# Fitting a minibinder to an ArnR1-like winged helix domain

Our target is an ArnR1-like winged helix-turn-helix domain from a Thermoproteota protein: MTRRKYRSQAGIILDILEALEREGPLPATRLMYHANLPYNRLKETLARMLEEGLVEETGEKRYAITQRGREALRVLRESRRILESLGYRL

Our starting design is an 89-residue minibinder: SKIIESFKEVLKLIKEGKLDKAILNALSYMIDNKNIKIPSKAFNLIVIGVVEADKEKAEKIFDYVLSISSEKDRKIIEEFIEEARKALQ

The site is mostly helical. Its hydrophobic surface includes the target's A10, I13, M49, V75, L76, I82 and L83, bordered by charged residues such as R48, E52, R68 and E71, with Y88 on a nearby loop. The binder meets it with helices 2, 3 and 4.

Nothing here is measured in a lab: both the structures and the effects are computed. Every change is to the binder, and each variant is built on and compared with the current lead, the best design so far.

## L19W and L27I

We begin on helix 2, where L19 lies against the target's Q9 and L27 against its V75 and L76. The pair of changes is predicted to be harmless, without improving on the current lead. W19 still meets Q9, while I27 keeps both partners and adds target A72. Isoleucine matches leucine in size, which probably makes it an easy substitute.

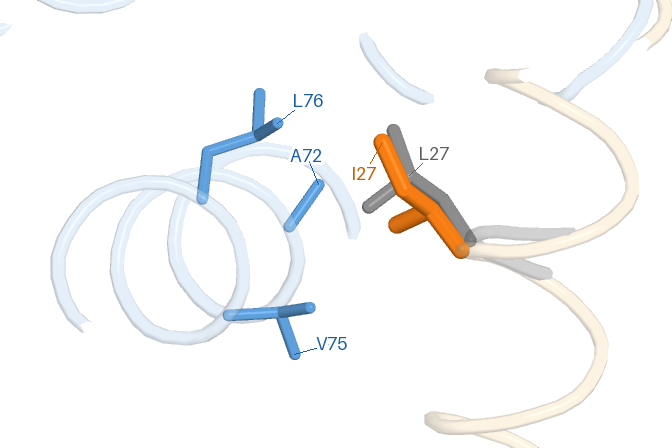
L27I beside target A72, V75 and L76, with the old side chain gray, the new one orange and target residues blue. Dashes in these pictures mark polar contacts in a single prediction; the discussion ignores those that don't recur across predictions.

## I23Y and L27W

Now two aromatic rings go in, replacing I23, which rests on target A10 and I13, and L27, on target V75 and L76. Computed binding drops sharply. Y23 gives up I13, and W27 leaves V75 to reach toward A10 and I13, while the binder's I48 loses A10. The rings appear too bulky to preserve the original packing.

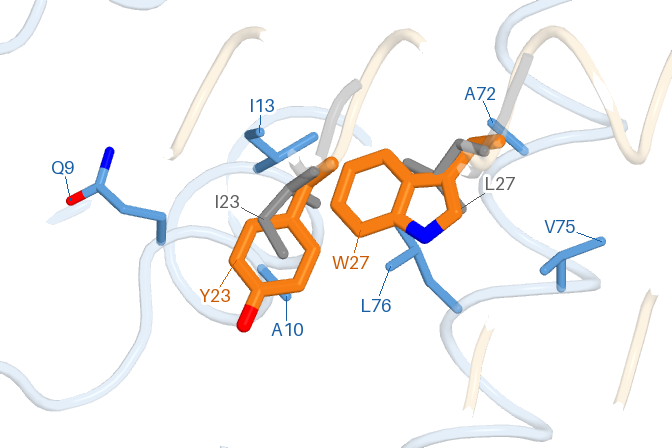
I23Y and L27W with target Q9, A10, I13, V75 and L76.

## L24F and M30Y

L24 sits among the target's I13, R48 and M49, and M30 touches its V75. With rings at both positions, computed binding is about the same, and the current lead stands. F24 keeps its neighbors and extends to target E52 and L54; Y30 stays on V75. There seems to be room here, though extra contact brings no evident gain.

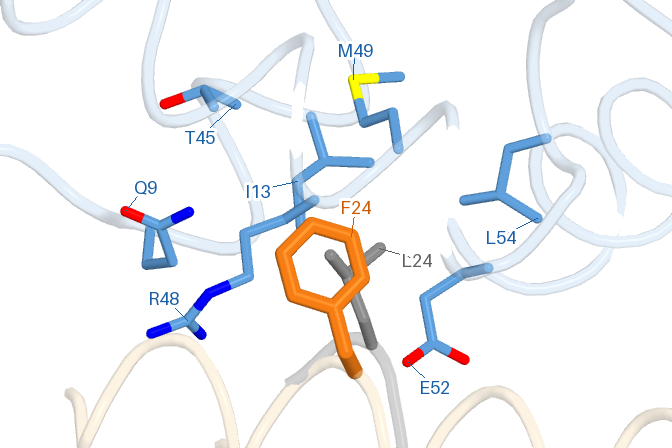
L24F among target I13, R48, M49, E52 and L54.

## I48A and E52D

On helix 3, I48 contacts target A10 and L83, and the binder's E52 contacts target S8 and Y88. Shortening both is predicted to destabilize the complex. A48 only grazes L83, D52 only grazes S8, and the binder's L45 loses L83 too. Thinner hydrophobic packing is a plausible cause.

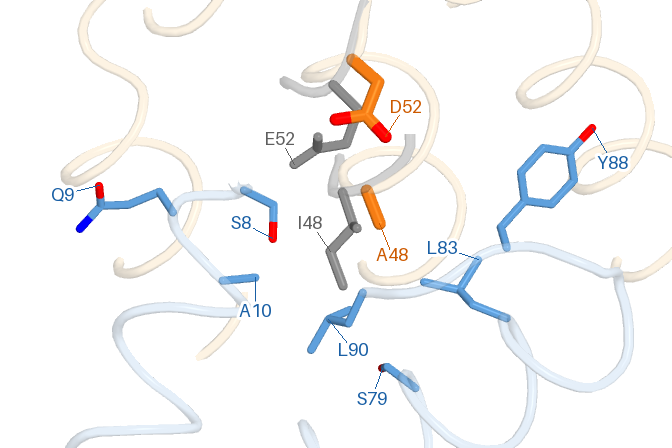
I48A and E52D near target S8, A10, L83 and Y88.

## L27F and K34R

Here we change L27, on target V75 and L76, along with K34, a loop residue that forms a salt bridge with target E71. The combination is predicted to be very harmful. F27 keeps its partners and adds target I13, but R34, though still positive, finds no lasting contact. Crowding by the ring, the missing bridge, or both could be responsible.

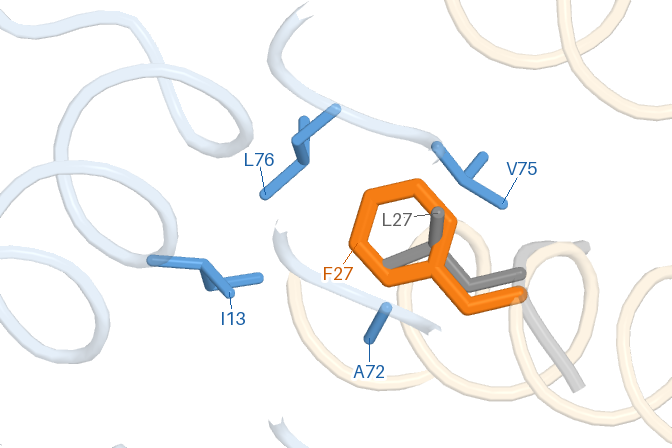
L27F with target I13, A72, V75 and L76.

## L19I and D20N

L19 touches target Q9, and its neighbor D20 pairs with target R48. In this variant computed binding goes down. I19 still reaches Q9, while the uncharged N20 trades the salt bridge for a hydrogen bond to target T45. Since position 19 has already accommodated tryptophan, the lost charge is the likelier cause.

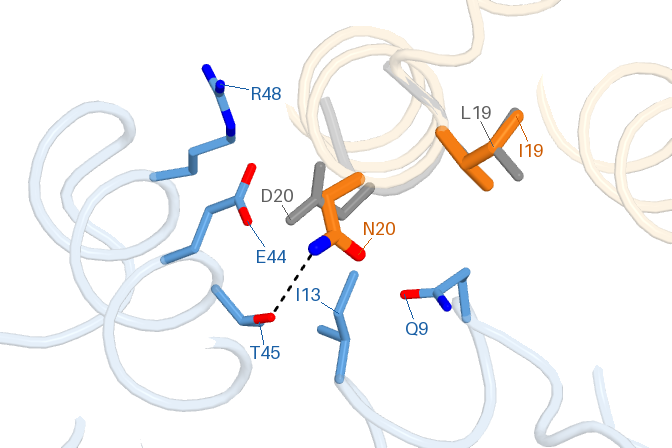
L19I and D20N near target Q9, T45 and R48.

## S28L and E52P

S28 hydrogen-bonds to the target's E52 and R68, while the binder's own E52 lies on target S8 and Y88. These changes are predicted to destabilize the complex severely. L28 touches target E52 but its side chain cannot hydrogen-bond, and P52 retains only Y88. Leucine probably suits this charged spot poorly, and proline may also strain helix 3.

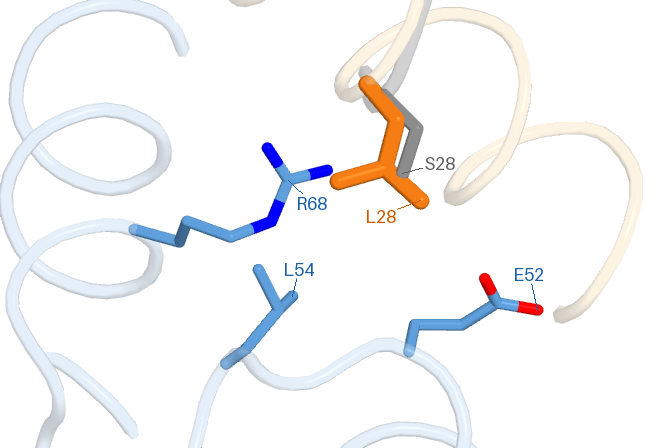
S28L beside target E52, L54 and R68.

## I31L and E52D

I31 lies against target R68, E71 and A72, and we again shorten the binder's E52, on target S8 and Y88. Computed binding goes up, and this variant becomes the current lead.

L31 has the same partners as before, and D52 scarcely reaches S8. Elsewhere, the binder's K60 gains target Y88, I48 moves from target L83 to L90, and L45 loses L83. Leucine favors helices more than isoleucine does and may fit better, but the contacts offer no clear explanation. Because E52D appears in both a loss and a gain, its companion change seems to matter.

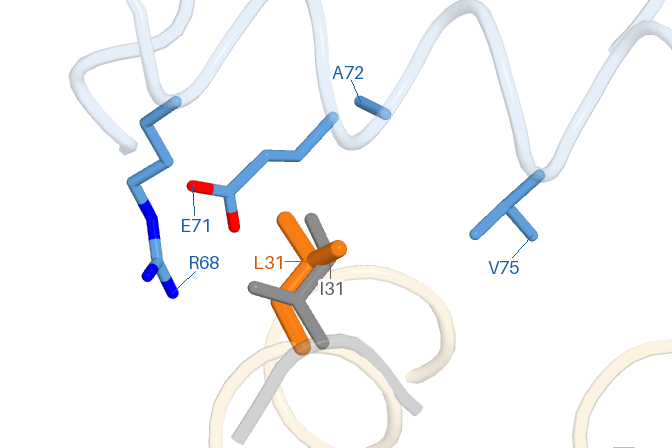
I31L against target R68, E71 and A72.

## I23L and L45V

In the current lead, I23 covers target Q9, A10 and I13, and L45 on helix 3 covers target S79 and I82. Conservative as they look, the changes are predicted to be very harmful. L23 keeps the same neighbors, but the shorter V45 loses S79. Valine's reduced reach and weaker helix preference may be the trouble, though a shape mismatch at 23 is also possible.

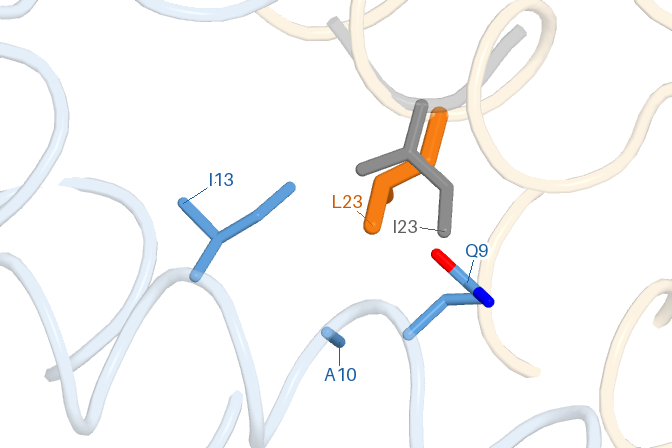
I23L with target Q9, A10 and I13.

## I23D and D32Q

We return to I23, on target Q9, A10 and I13, and also change D32, the salt-bridge partner of target R68. Computed binding falls steeply. D23 hydrogen-bonds to the backbone of Q9 and A10 but abandons I13, and Q32 holds on to nothing. The new bonds probably cannot repay putting a charge in a hydrophobic spot while removing an ion pair.

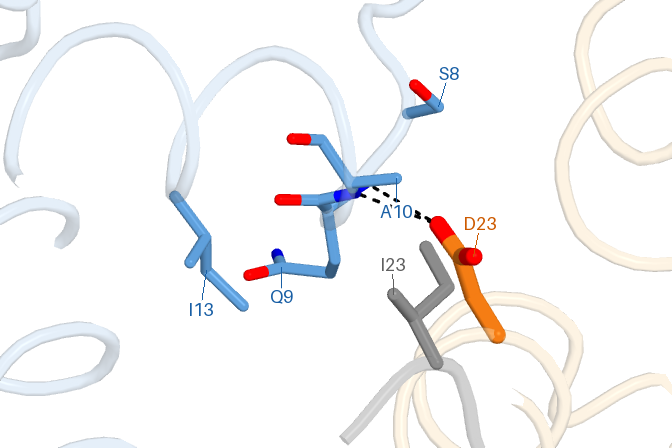
I23D near target S8, Q9, A10 and I13.

## L27V and I48V

L27 rests on target V75 and L76, and I48 on target A10 and L90. Trimming each by a carbon is predicted to destabilize the complex. V27 exchanges V75 for A72, and V48 exchanges L90 for L83. The smaller side chains likely fill the space less well, consistent with the earlier loss involving I48A.

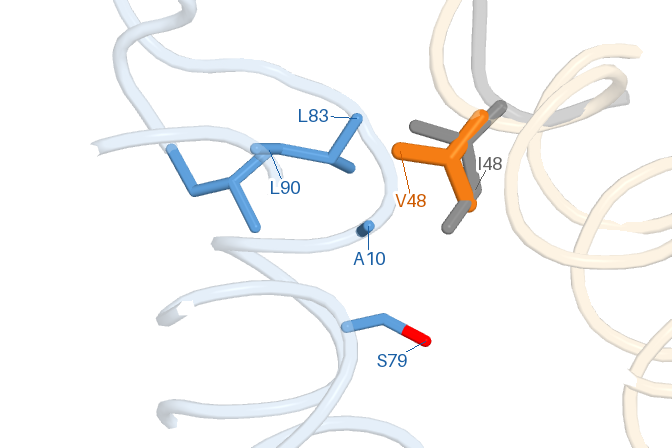
I48V with target A10, L83 and L90.

## K60R and Y64E

Over on helix 4, K60 leans on target Y88, and Y64 on target I82 and L86. The predicted result is a large drop in binding. R60 adds hydrogen bonds to Y88 and the L86 backbone, but E64 loses I82. Replacing a ring with a carboxylate on hydrophobic surface probably outweighs those new bonds.

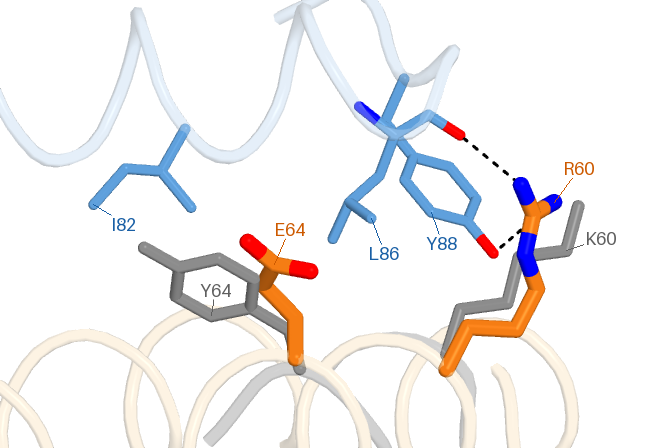
K60R and Y64E beside target I82, L86 and Y88.

## D32E and L45N

This variant lengthens D32, which pairs with target R68, and puts a polar group in place of L45, on target S79 and I82. It is predicted to destabilize the complex greatly. No reliable bound arrangement emerges, so we cannot read new contacts. Asparagine may suit the surface around I82 poorly, and glutamate may misplace the charge.

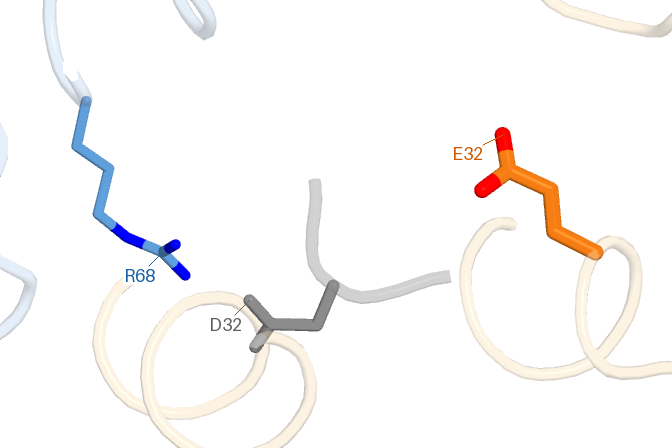
D32E near target R68, with the variant laid onto the earlier design's pose.

## N25K and M30Y

N25 only brushes the target's E52, and M30 lies on target V75. Together the changes are predicted to be helpful, and the variant takes over as the current lead.

K25 forms a salt bridge with target E52, and Y30 remains on V75. The binder's D52 settles against target S8, while S28 loses its bond to target R68. Lysine's length and positive charge make the new bridge an attractive explanation, especially as M30Y brought no gain alongside L24F, but neither change is tested alone.

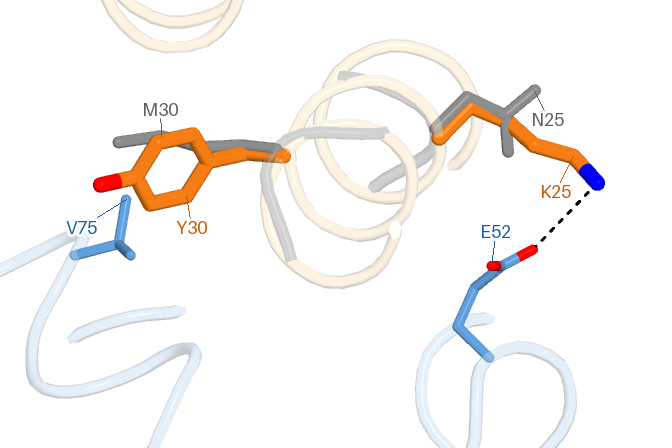
N25K and M30Y with target E52 and V75.

## D52E and E82S

Next we restore glutamate at the binder's D52, which touches target S8, and change its E82, on helix 5 with no persistent target contact. Computed binding holds level, so the current lead stays. The binder's E52 reaches target Y88 and L90 and hydrogen-bonds to the Q9 and A10 backbone; S82 makes no steady contact. Other contacts come and go, and either acid appears acceptable at 52.

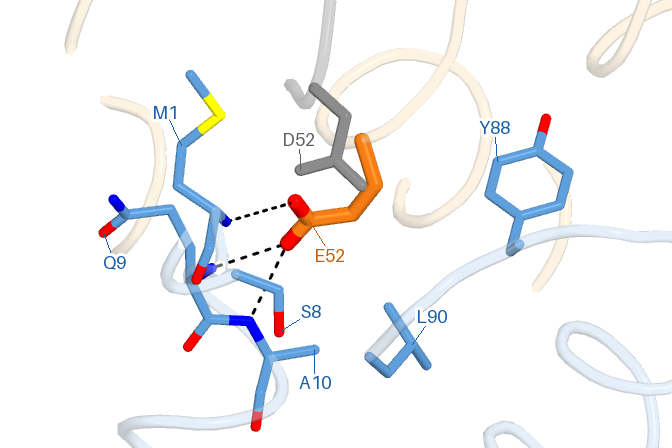
D52E near target S8, Q9, A10, Y88 and L90.

## K57M and K60H

Both of these helix 4 lysines lie against target Y88. Replacing them is predicted to be harmless, and we keep the current lead. M57 spreads over target L86, G87 and Y88, while H60 makes only glancing contact with L86. Methionine may compensate for what position 60 gives up, and neither lysine's charge seems essential.

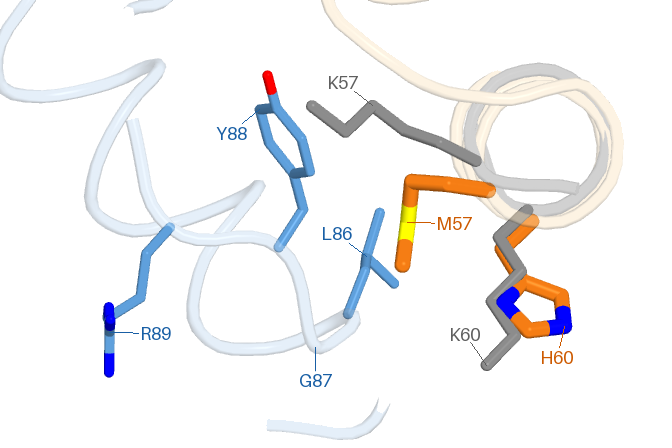
K57M and K60H along target L86, G87 and Y88.

## S28D and V51I

S28 hydrogen-bonds to the target's E52, and V51 on helix 3 touches target Q9. With both changed, computed binding goes down a long way. D28 gains a salt bridge to target R68 but sits close to the like-charged target E52, whose bridge to the binder's K25 disappears. I51 loses Q9. Repulsion likely costs more than the new ion pair returns.

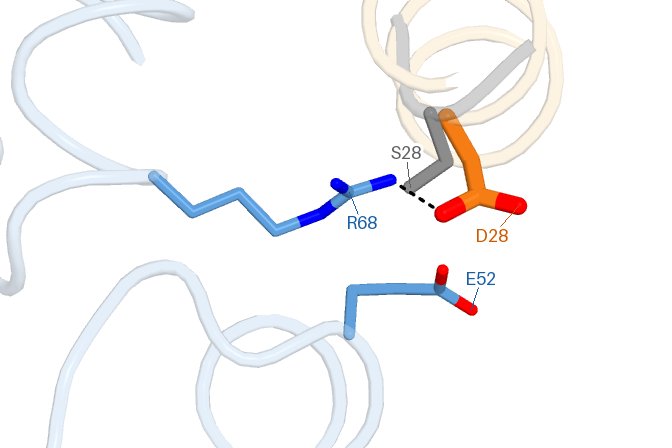
S28D beside target E52 and R68.

## What this target wants

The best design overall carries N25K, M30Y, I31L and E52D. Its interface is confidently modelled, and it is predicted to bind better than the start.

Here is its sequence: SKIIESFKEVLKLIKEGKLDKAILKALSYYLDNKNIKIPSKAFNLIVIGVVDADKEKAEKIFDYVLSISSEKDRKIIEEFIEEARKALQ

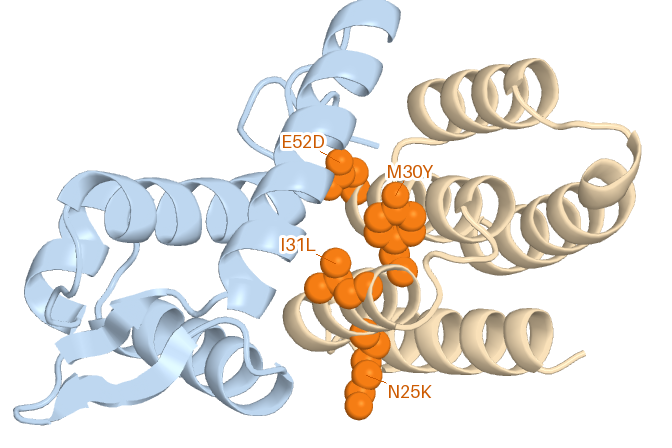
The final complex, with the target pale blue, the binder pale orange and the side chains that differ from the start as orange spheres.

Changes always come in pairs here, so lessons about single positions are inferences. The predictions favor a core of medium-sized aliphatic side chains on the binder: I23 on target A10 and I13, leucine or isoleucine at 27 on V75 and L76, L31 by A72, L45 on I82, and I48 on A10. The binder's Y64 covers target I82 and L86. Rings are tolerated at binder positions 19, 24 and 30, and positions 57 and 60 allow some variety.

Around that core, the predictions favor well-placed polar groups: the binder's K25 and small, neutral S28 facing target E52, D32 facing R68, K34 facing E71, and D20 near R48. Either acid serves at binder position 52.

They disfavor rings at binder positions 23 and 27, smaller side chains at 27, 45 and 48, polar or charged replacements at 23, 45 and 64, and leucine or aspartate at 28. Even mild substitutions at 23, 32 and 34 call for caution, and added contacts alone are no promise of better predicted binding.